The target was the FAM136A-like protein from Zygoptera.

Target sequence: MQEEKKSLVESGLKKLVSDVDKSFLRKMEEKMYLCSAKCCESRDSSYEEVRSCVDRCSAPVMNAQNTVRGELEYFQIRLQRCVNQCHDDIQHKMSATPDAEEVERATKLFDSCAAKCFDDHVSLLPGLLQKISQKVQGKVT

Starting minibinder: MTVRELLEELFPDRSPEEREEIGRRLAEGDVPVHIIKHRVRFYLRGAGNPDASEEAIEALAEALYREQEERRRR

Predicted starting complex, target first:
């Protein structure tokens, strides 16, 4: 049950990255390479001027990539925090010296709580895609 | 290290039979290694080595996960 839900989160994130790549990042990267190629066509520019030109061409792509990475990292941190909270809540309610039956009950409660964490985060993926798209579009313009 | 060796390190006061049962319960279902790690912590609270290192907990969870994955592929 939990592996099935973790797999859904993982495939959902892979699809999200693919969608962002195909919709925005790949087109931005194409523009970056064309821009950089024009930087290199100048015969009179200094080495430092060409480097500066290429760096300016790259900035929009790098900023967009950093935005995508940051949003995905934050999503992963939230999921991990949800699972860790499940553990902490259950641990705080356990006896100081739990017997085998109490340990098994706590473990089953943790498994159910973690499964809900994955379900909740799968449901957030459409909104995450919209948020990333809006931030990347705002930086492309 | 093997699952048996890690179970001996983490649950030294249990019999071999009890350690095998703990190992089975820790790996029950097809769950991610992160979940197995949390389960290990619950079982340590009950009757495990109070000086268990984080490295040993992670190693046991990884070893159990690998055995689980090998069973699934067969």
């Amino acid at each position: 049950m939990q592996e099935e839900k973790k797999s859904l989160v993982e495939s959902g994130l892979k699809k999200l990255v693919s969608d962002v790549d195909k919709s925005f990042l790949r087109k931005m990267e194409e523009k970056m390479y064309l821009c950089s190629a024009k930087c290199c066509e100048s015969r009179d520019s200094s080495y430092e001027e060409v480097r500066s030109c290429v760096d300016r061409c790259s900035a929009p792509v790098m900023n967009a990539q950093n935005t995508v990475r940051g949003e995905l990292e934050y999503f992963q941190i939230r999921l991990q925090r949800c699972v860790n909270q499940c553990h902490d809540d259950i641990q705080h309610k356990m006896s100081a010296t739990p017997d085998a039956e109490e340990v098994e009950r706590a473990t089953k409660l943790f498994d159910s709580c973690a499964a809900k964490c994955f379900d909740d985060h799968v449901s957030l993926l459409p909104g995450l895609l919209q948020k990333i798209s809006q931030k990347v579009q705002g930086k492309v313009t | 290290m093997t699952v048996r060796e890690l179970l001996e390190e983490l649950f030294p006061d249990r019999s071999p039979e009890e350690r095998e049962e703990i190992g089975r319960r820790l790996a029950e279902g097809d769950v991610p290694v992160h979940i197995i790690k949390h389960r290990v912590r619950f079982y340590l609270r009950g009757a495990g080595n109070p000086d268990a290192s984080e490295e040993a907990i992670e190693a046991l969870a990884e070893a159990l996960y690998r055995e689980q994955e090998e069973r699934r592929r067969r």

Every structure and every effect on binding described here was computed rather than measured.

## Design 1: D30S and F42S

The binder's loop residue Asp30 touched target Glu3, while Phe42, on helix 3, lay against His87, Ile90, Gln91, Met94, Ala106 and Phe110. D30S with F42S rendered the binder far less potent in predicted binding. No reliable complex emerged. Serine probably left a largely nonpolar patch uncovered, although the loop change may have contributed.

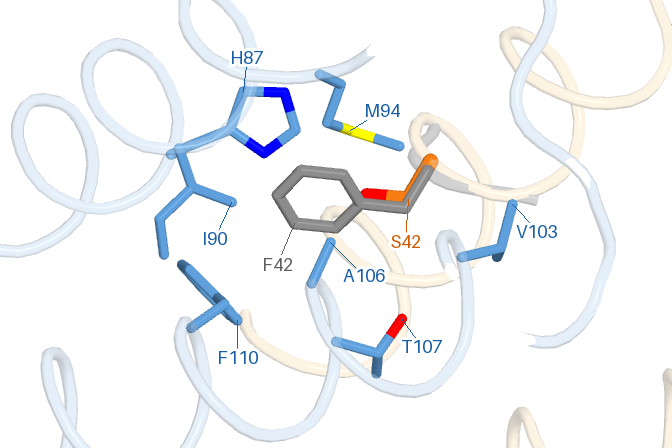
F42S overlaid on the earlier pose near His87, Met94 and Phe110, with the old side chain gray, the new one orange and target residues blue. The close-ups each come from a single predicted structure, whose polar contacts are dashed; the text counts only contacts that most of the models share.

## Design 2: I35F and R41Q

On binder helix 3, Ile35 contacted target Gln2 and Phe110, and Arg41 leaned on His87. Applied to the incumbent, still the starting design, I35F and R41Q disfavored predicted binding. The binder could not be placed with confidence. Phenylalanine may have crowded the interface, or the shorter glutamine may have covered His87 less well.

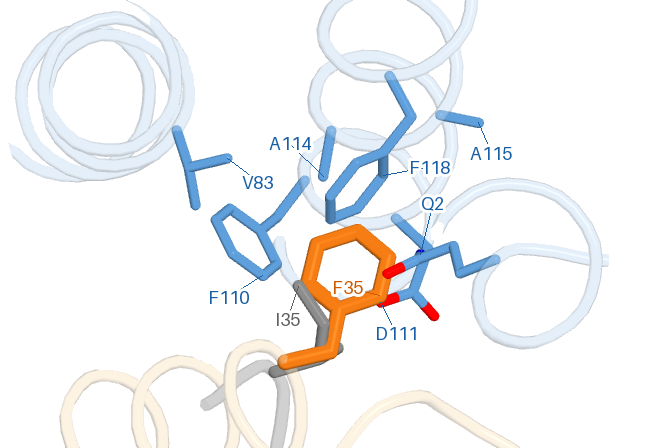
I35F overlaid on the earlier pose, near target Val83, Phe110 and Phe118.

## Design 3: H34F and H38N

Binder His34, on helix 3, only grazed target Val83. His38 hydrogen-bonded to target Asn84 and His87 and touched Phe110. With H34F and H38N adopted, the target was predicted to be held much more tightly, and this design became the incumbent.

Phe34 reached target Leu79, Gln80 and Val83, while Asn38 stayed against His87 and Phe110 without the old hydrogen bonds. Binder Val31 also met target Gln2, and Arg45 bonded to the backbone of target Met94. Better nonpolar burial at position 34 plausibly helped, but neither change was tested alone.

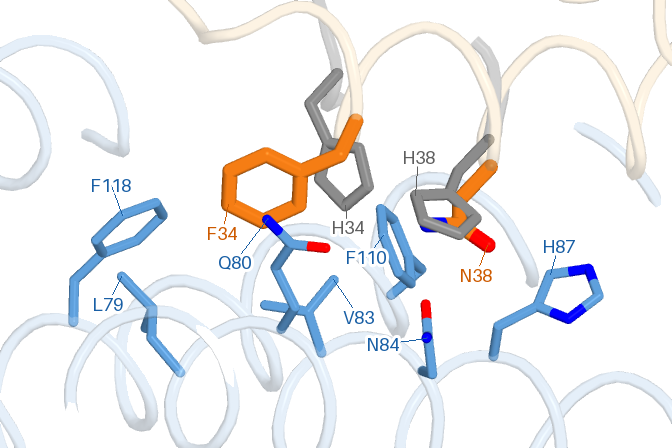
H34F and H38N beside target Leu79, Val83, Asn84 and His87.

## Design 4: R41Y and R45N

Binder Arg41 rested on target His87. One helical turn along, Arg45 hydrogen-bonded to the backbone of target Gln91, Met94 and Ser95 and touched Pro98. When R41Y and R45N went into the binder, predicted affinity fell sharply. No dependable pose resulted. Asparagine was probably too short to reach the backbone groups that arginine had bridged.

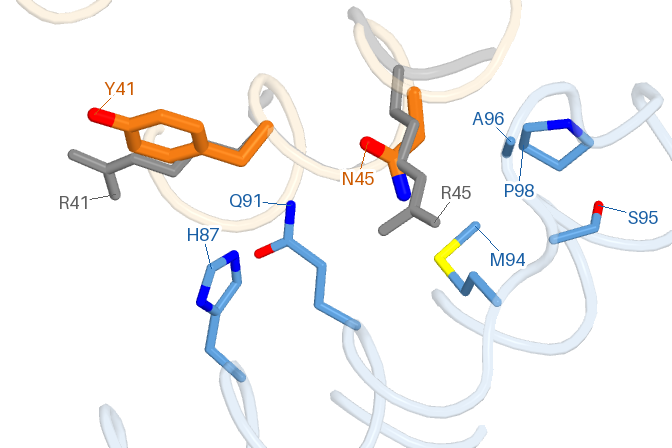
R41Y and R45N near target His87, Gln91, Met94 and Ser95.

## Design 5: I35M and R45F

In the incumbent, Ile35 sat among target Val83, Phe110 and Phe118, and Arg45 bonded to the backbone around target Met94. I35M with R45F rendered the binder much less potent in modelled binding. Its placement was uncertain. A phenylalanine side chain cannot donate hydrogen bonds, which may explain the loss, though methionine could also have fitted poorly.

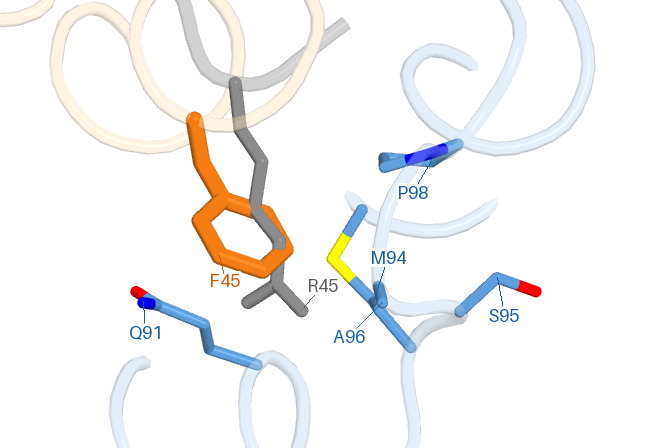
R45F near target Gln91, Met94, Ser95 and Pro98.

## Design 6: P32E and F34I

The binder's loop residue Pro32 touched target Lys6 and Phe118, and Phe34 covered Leu79, Gln80 and Val83. Applied to the incumbent, P32E and F34I disfavored computed binding.

Ile34 reached only Val83, Glu32 kept Phe118 but lay near target Glu10, and binder Asp30 lost its contact with Glu3 and its salt bridge to Lys6. Reduced packing and repulsion between the glutamates were both plausible costs.

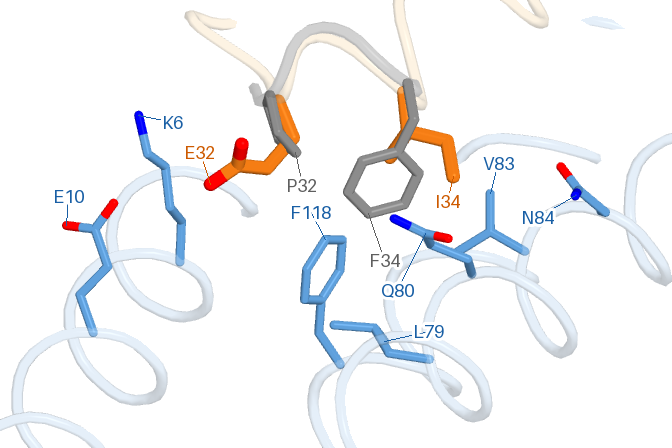
P32E and F34I near target Lys6, Glu10, Val83 and Phe118.

## Design 7: F34W and R45D

Binder Phe34 lay across target Leu79, Gln80 and Val83, while Arg45 engaged the backbone around Met94. Had F34W and R45D been adopted, the target would have been held far more weakly, according to the prediction. No trustworthy complex was obtained. Aspartate, short and negative, was probably a poor partner for backbone carbonyls, and tryptophan's own effect remained unknown.

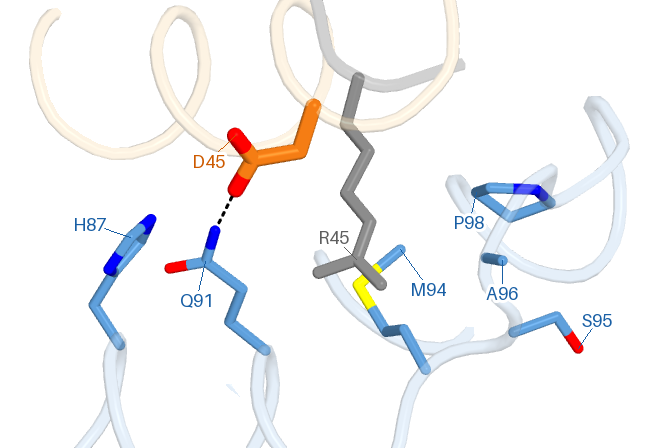
R45D near target Gln91, Met94 and Ser95.

## Design 8: R39A and G46N

On binder helix 3, Arg39 formed a salt bridge with target Asp111 and touched Thr107 and Phe110. Gly46 skimmed target Pro98 and Val103. When R39A and G46N were introduced, computed affinity dropped steeply. The binding mode was unresolved. Alanine could not have kept the salt bridge, and asparagine may have lacked room.

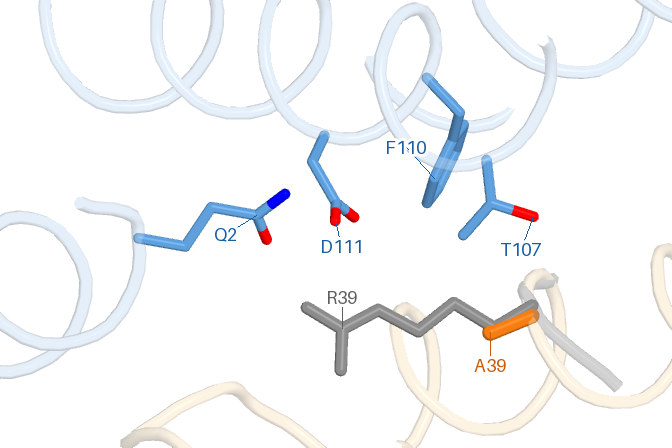
R39A overlaid on the earlier pose, near target Thr107, Phe110 and Asp111.

## Design 9: N38G and F42H

Binder Asn38 and Phe42 both contacted target His87 and Phe110, with Phe42 extending to Ile90, Met94 and Ala106. N38G with F42H made the binder far less potent in predicted binding. No convincing pose was found. Glycine may have loosened the helix, while histidine brought polar atoms to a mostly nonpolar surface.

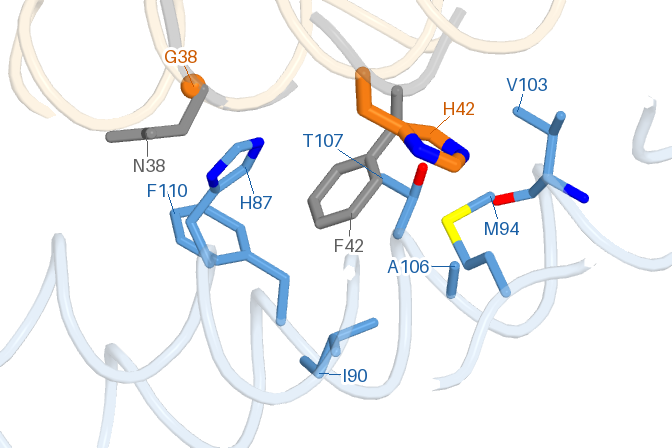
N38G and F42H overlaid on the earlier pose, near target His87, Ile90 and Phe110.

## Design 10: P32V and Y65L

Binder Pro32 lay against target Lys6 and Phe118, and Tyr65, on helix 4, brushed the same lysine. Applied to the incumbent, P32V and Y65L strongly disfavored modelled binding. The resulting pose was unreliable. The old contacts hardly explained so large a loss, though proline's rigidity may have shaped the loop.

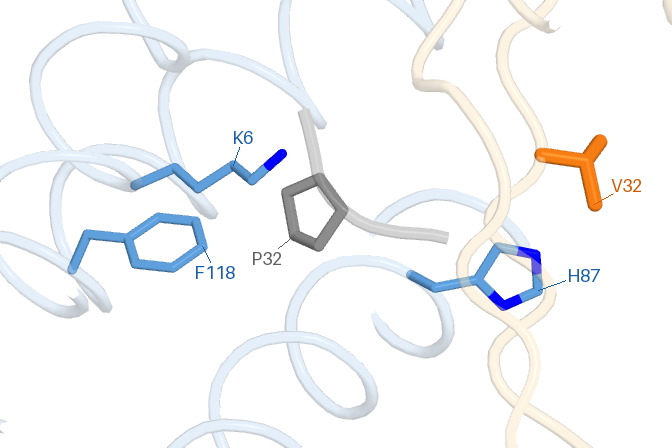
P32V overlaid on the earlier pose, near target Lys6 and Phe118.

## Design 11: Y65G and E69R

From binder helix 4, Tyr65 lightly touched target Lys6, and Glu69 formed a salt bridge with it. With Y65G and E69R in place, the target was expected to be held more weakly.

Neither new residue kept a stable target contact, and binder Arg45 lost its bonds to the backbone of target Gln91 and Met94. Reversing the charge beside Lys6 was a likely contributor.

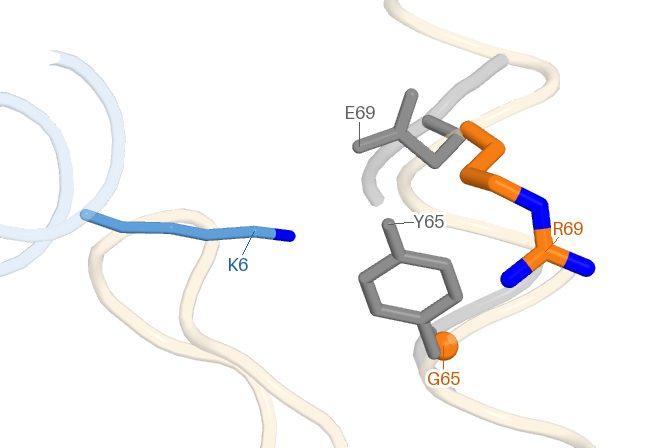
Y65G and E69R shown with target Lys6.

## Design 12: N38Q and R39N

Binder Asn38 touched target His87 and Phe110, while Arg39 paired with Asp111 and lay along Thr107 and Phe110. When N38Q and R39N entered the binder, predicted affinity fell greatly. No clear arrangement emerged. The short, neutral Asn39 could not replace the salt bridge, which probably mattered, and glutamine's contribution could not be separated.

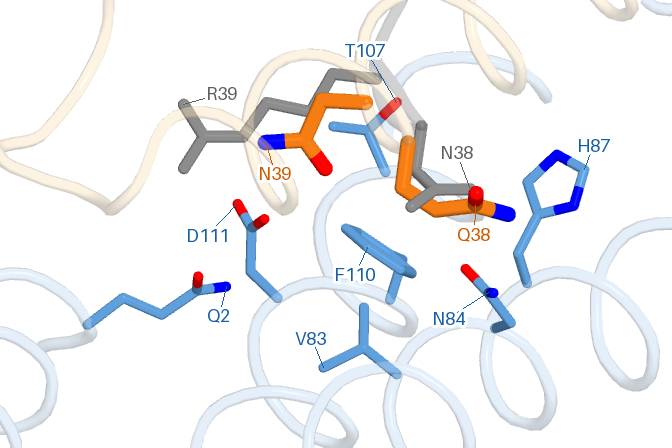
N38Q and R39N overlaid on the earlier pose, near target His87, Phe110 and Asp111.

## Design 13: Y65I and E69D

Binder Tyr65 made glancing contact with target Lys6, the salt-bridge partner of Glu69. Y65I with E69D rendered the binder much less potent in computed binding. The complex could not be modelled confidently. Aspartate kept the charge but perhaps lacked the reach, and isoleucine may have disturbed the binder's own packing.

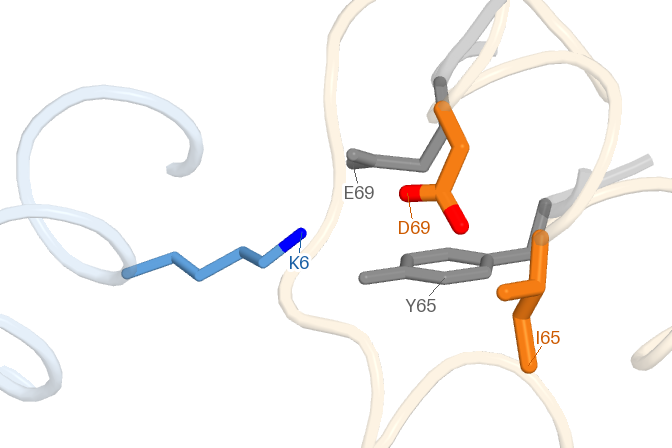
Y65I and E69D overlaid on the earlier pose, near target Lys6.

## Design 14: I35V and F42L

Binder Ile35 contacted target Val83, Phe110 and Phe118, and Phe42 spanned His87, Ile90, Met94, Ala106 and Phe110. Applied to the incumbent, I35V and F42L favored predicted binding, and both were carried forward.

Val35 retained Phe110 and Phe118, and Leu42 retained His87 and Phe110. Binder Asn38 gained a hydrogen bond to target Asn84, while Arg45 lost its bond to the Met94 backbone. The reduced packing did not itself explain the gain, but smaller, still nonpolar side chains may have let helix 3 settle better.

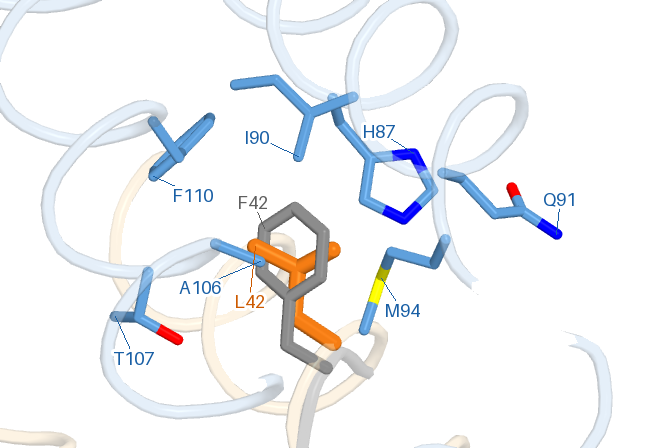
F42L near target His87, Ile90, Met94 and Phe110.

## Design 15: L42A and G46A

In the new incumbent, Leu42 touched target His87 and Phe110, and Gly46 just reached Pro98 and Val103. Had L42A and G46A been adopted, the predicted hold on the target would have been far weaker. No reliable pose remained. Alanine was probably too small at position 42, and possibly intrusive at 46.

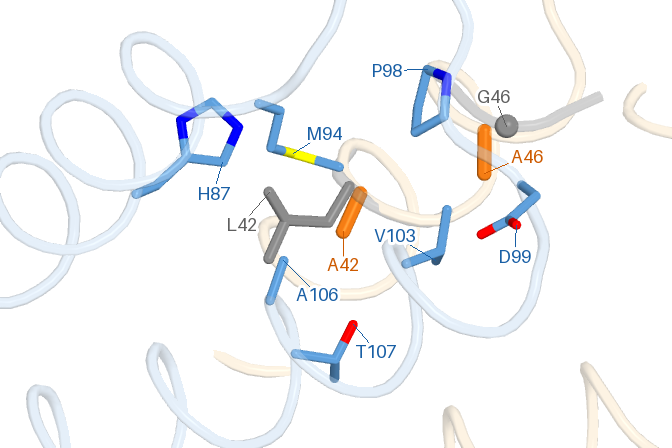
L42A and G46A overlaid on the earlier pose, near target His87, Pro98 and Val103.

## Design 16: F34P and N38H

Binder Phe34 covered target Leu79, Gln80, Val83 and Phe118, while Asn38 bonded to Asn84 and touched His87 and Phe110. When F34P and N38H were put in, modelled affinity fell.

His38 preserved the asparagine's contacts, but Pro34 touched only Gln80. Binder Leu42 picked up target Thr107, and Arg45 stopped resting against Gln91. Losing the aromatic ring seemed the likelier cause, perhaps compounded by proline altering the helix.

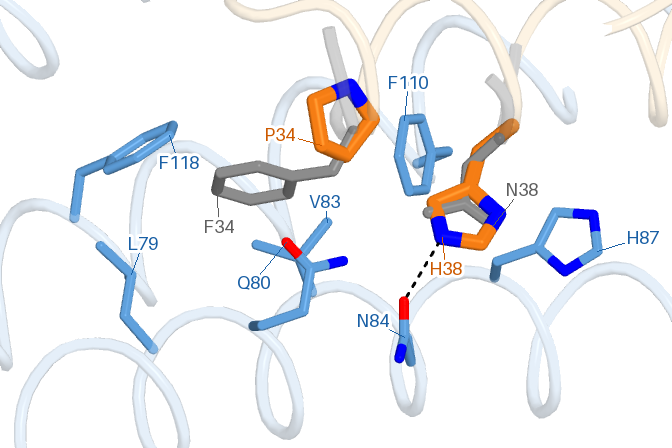
F34P and N38H near target Leu79, Gln80, Asn84 and His87.

## Design 17: R39A and L42A

Binder Arg39 and Leu42 both touched target Phe110, the former also pairing with Asp111 and the latter meeting His87. R39A with L42A left the binder far less potent in predicted binding. Its position on the target was uncertain. The alanines presumably removed both a salt bridge and central nonpolar packing.

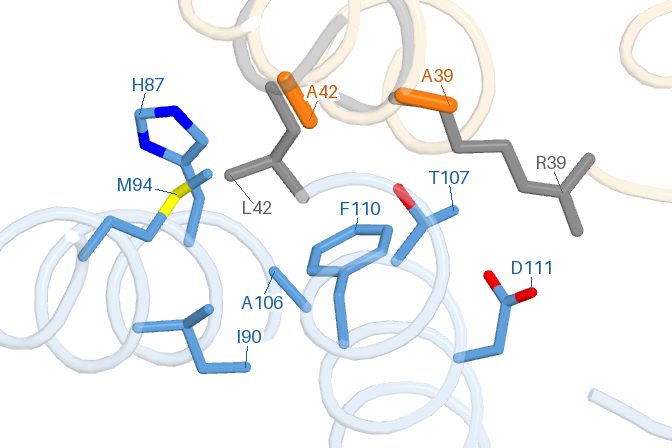
R39A and L42A overlaid on the earlier pose, near target His87, Phe110 and Asp111.

## Design 18: D30E and R72K

Binder Asp30 touched target Glu3, formed a salt bridge with Lys6 and hydrogen-bonded to Ser7. Arg72, on binder helix 4, lay near the similarly positive Lys6. Applied to the incumbent, D30E and R72K were roughly neutral for predicted binding and were not kept.

Glu30 lost the Lys6 and Ser7 interactions and sat against the negative Glu3, while Lys72 remained near Lys6. Binder Tyr65 lost a hydrogen bond to Lys6, but a new backbone bond between binder Gly29 and target Glu3 may have compensated.

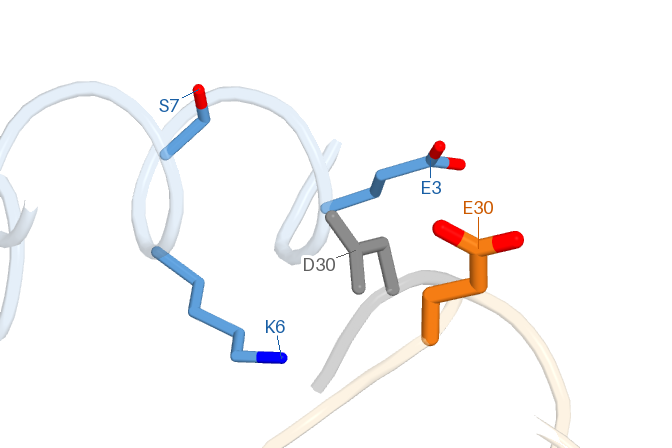
D30E near target Glu3, Lys6 and Ser7.

## What the predictions favored

The best design was Design 14, which carried H34F, I35V, H38N and F42L. It had a confidently modelled interface and was predicted to bind far better than the start.

Final sequence: MTVRELLEELFPDRSPEEREEIGRRLAEGDVPVFVIKNRVRLYLRGAGNPDASEEAIEALAEALYREQEERRRR

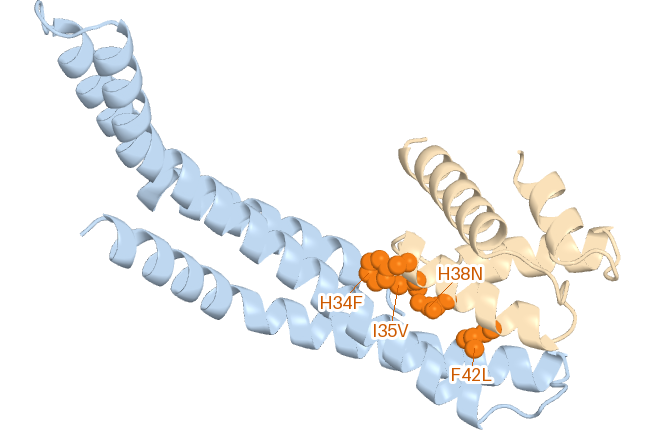
The final complex, with the target pale blue, the binder pale orange and side chains that differ from the start as orange spheres.

Binder helix 3 carried the interface. The predictions favored phenylalanine at 34 against target Leu79, Val83 and Phe118, a compact nonpolar residue at 35, and asparagine at 38 beside target Asn84. Position 42 suited a substantial nonpolar side chain against target His87 and Phe110, with leucine in the best design. Arginine was favored at 39 for target Asp111 and at 45 for the target backbone at Gln91 and Ser95. Around target Lys6, the best design kept an acidic residue at 30, along with Pro32, Tyr65 and Glu69.

Because changes came in pairs, these individual preferences remained inferences. The predictions argued against replacing Arg39, Arg41 or Arg45, putting tiny or polar residues at 42, adding bulk at 35 or 46, removing the ring at 34, and introducing like charges beside target Lys6 or Glu10.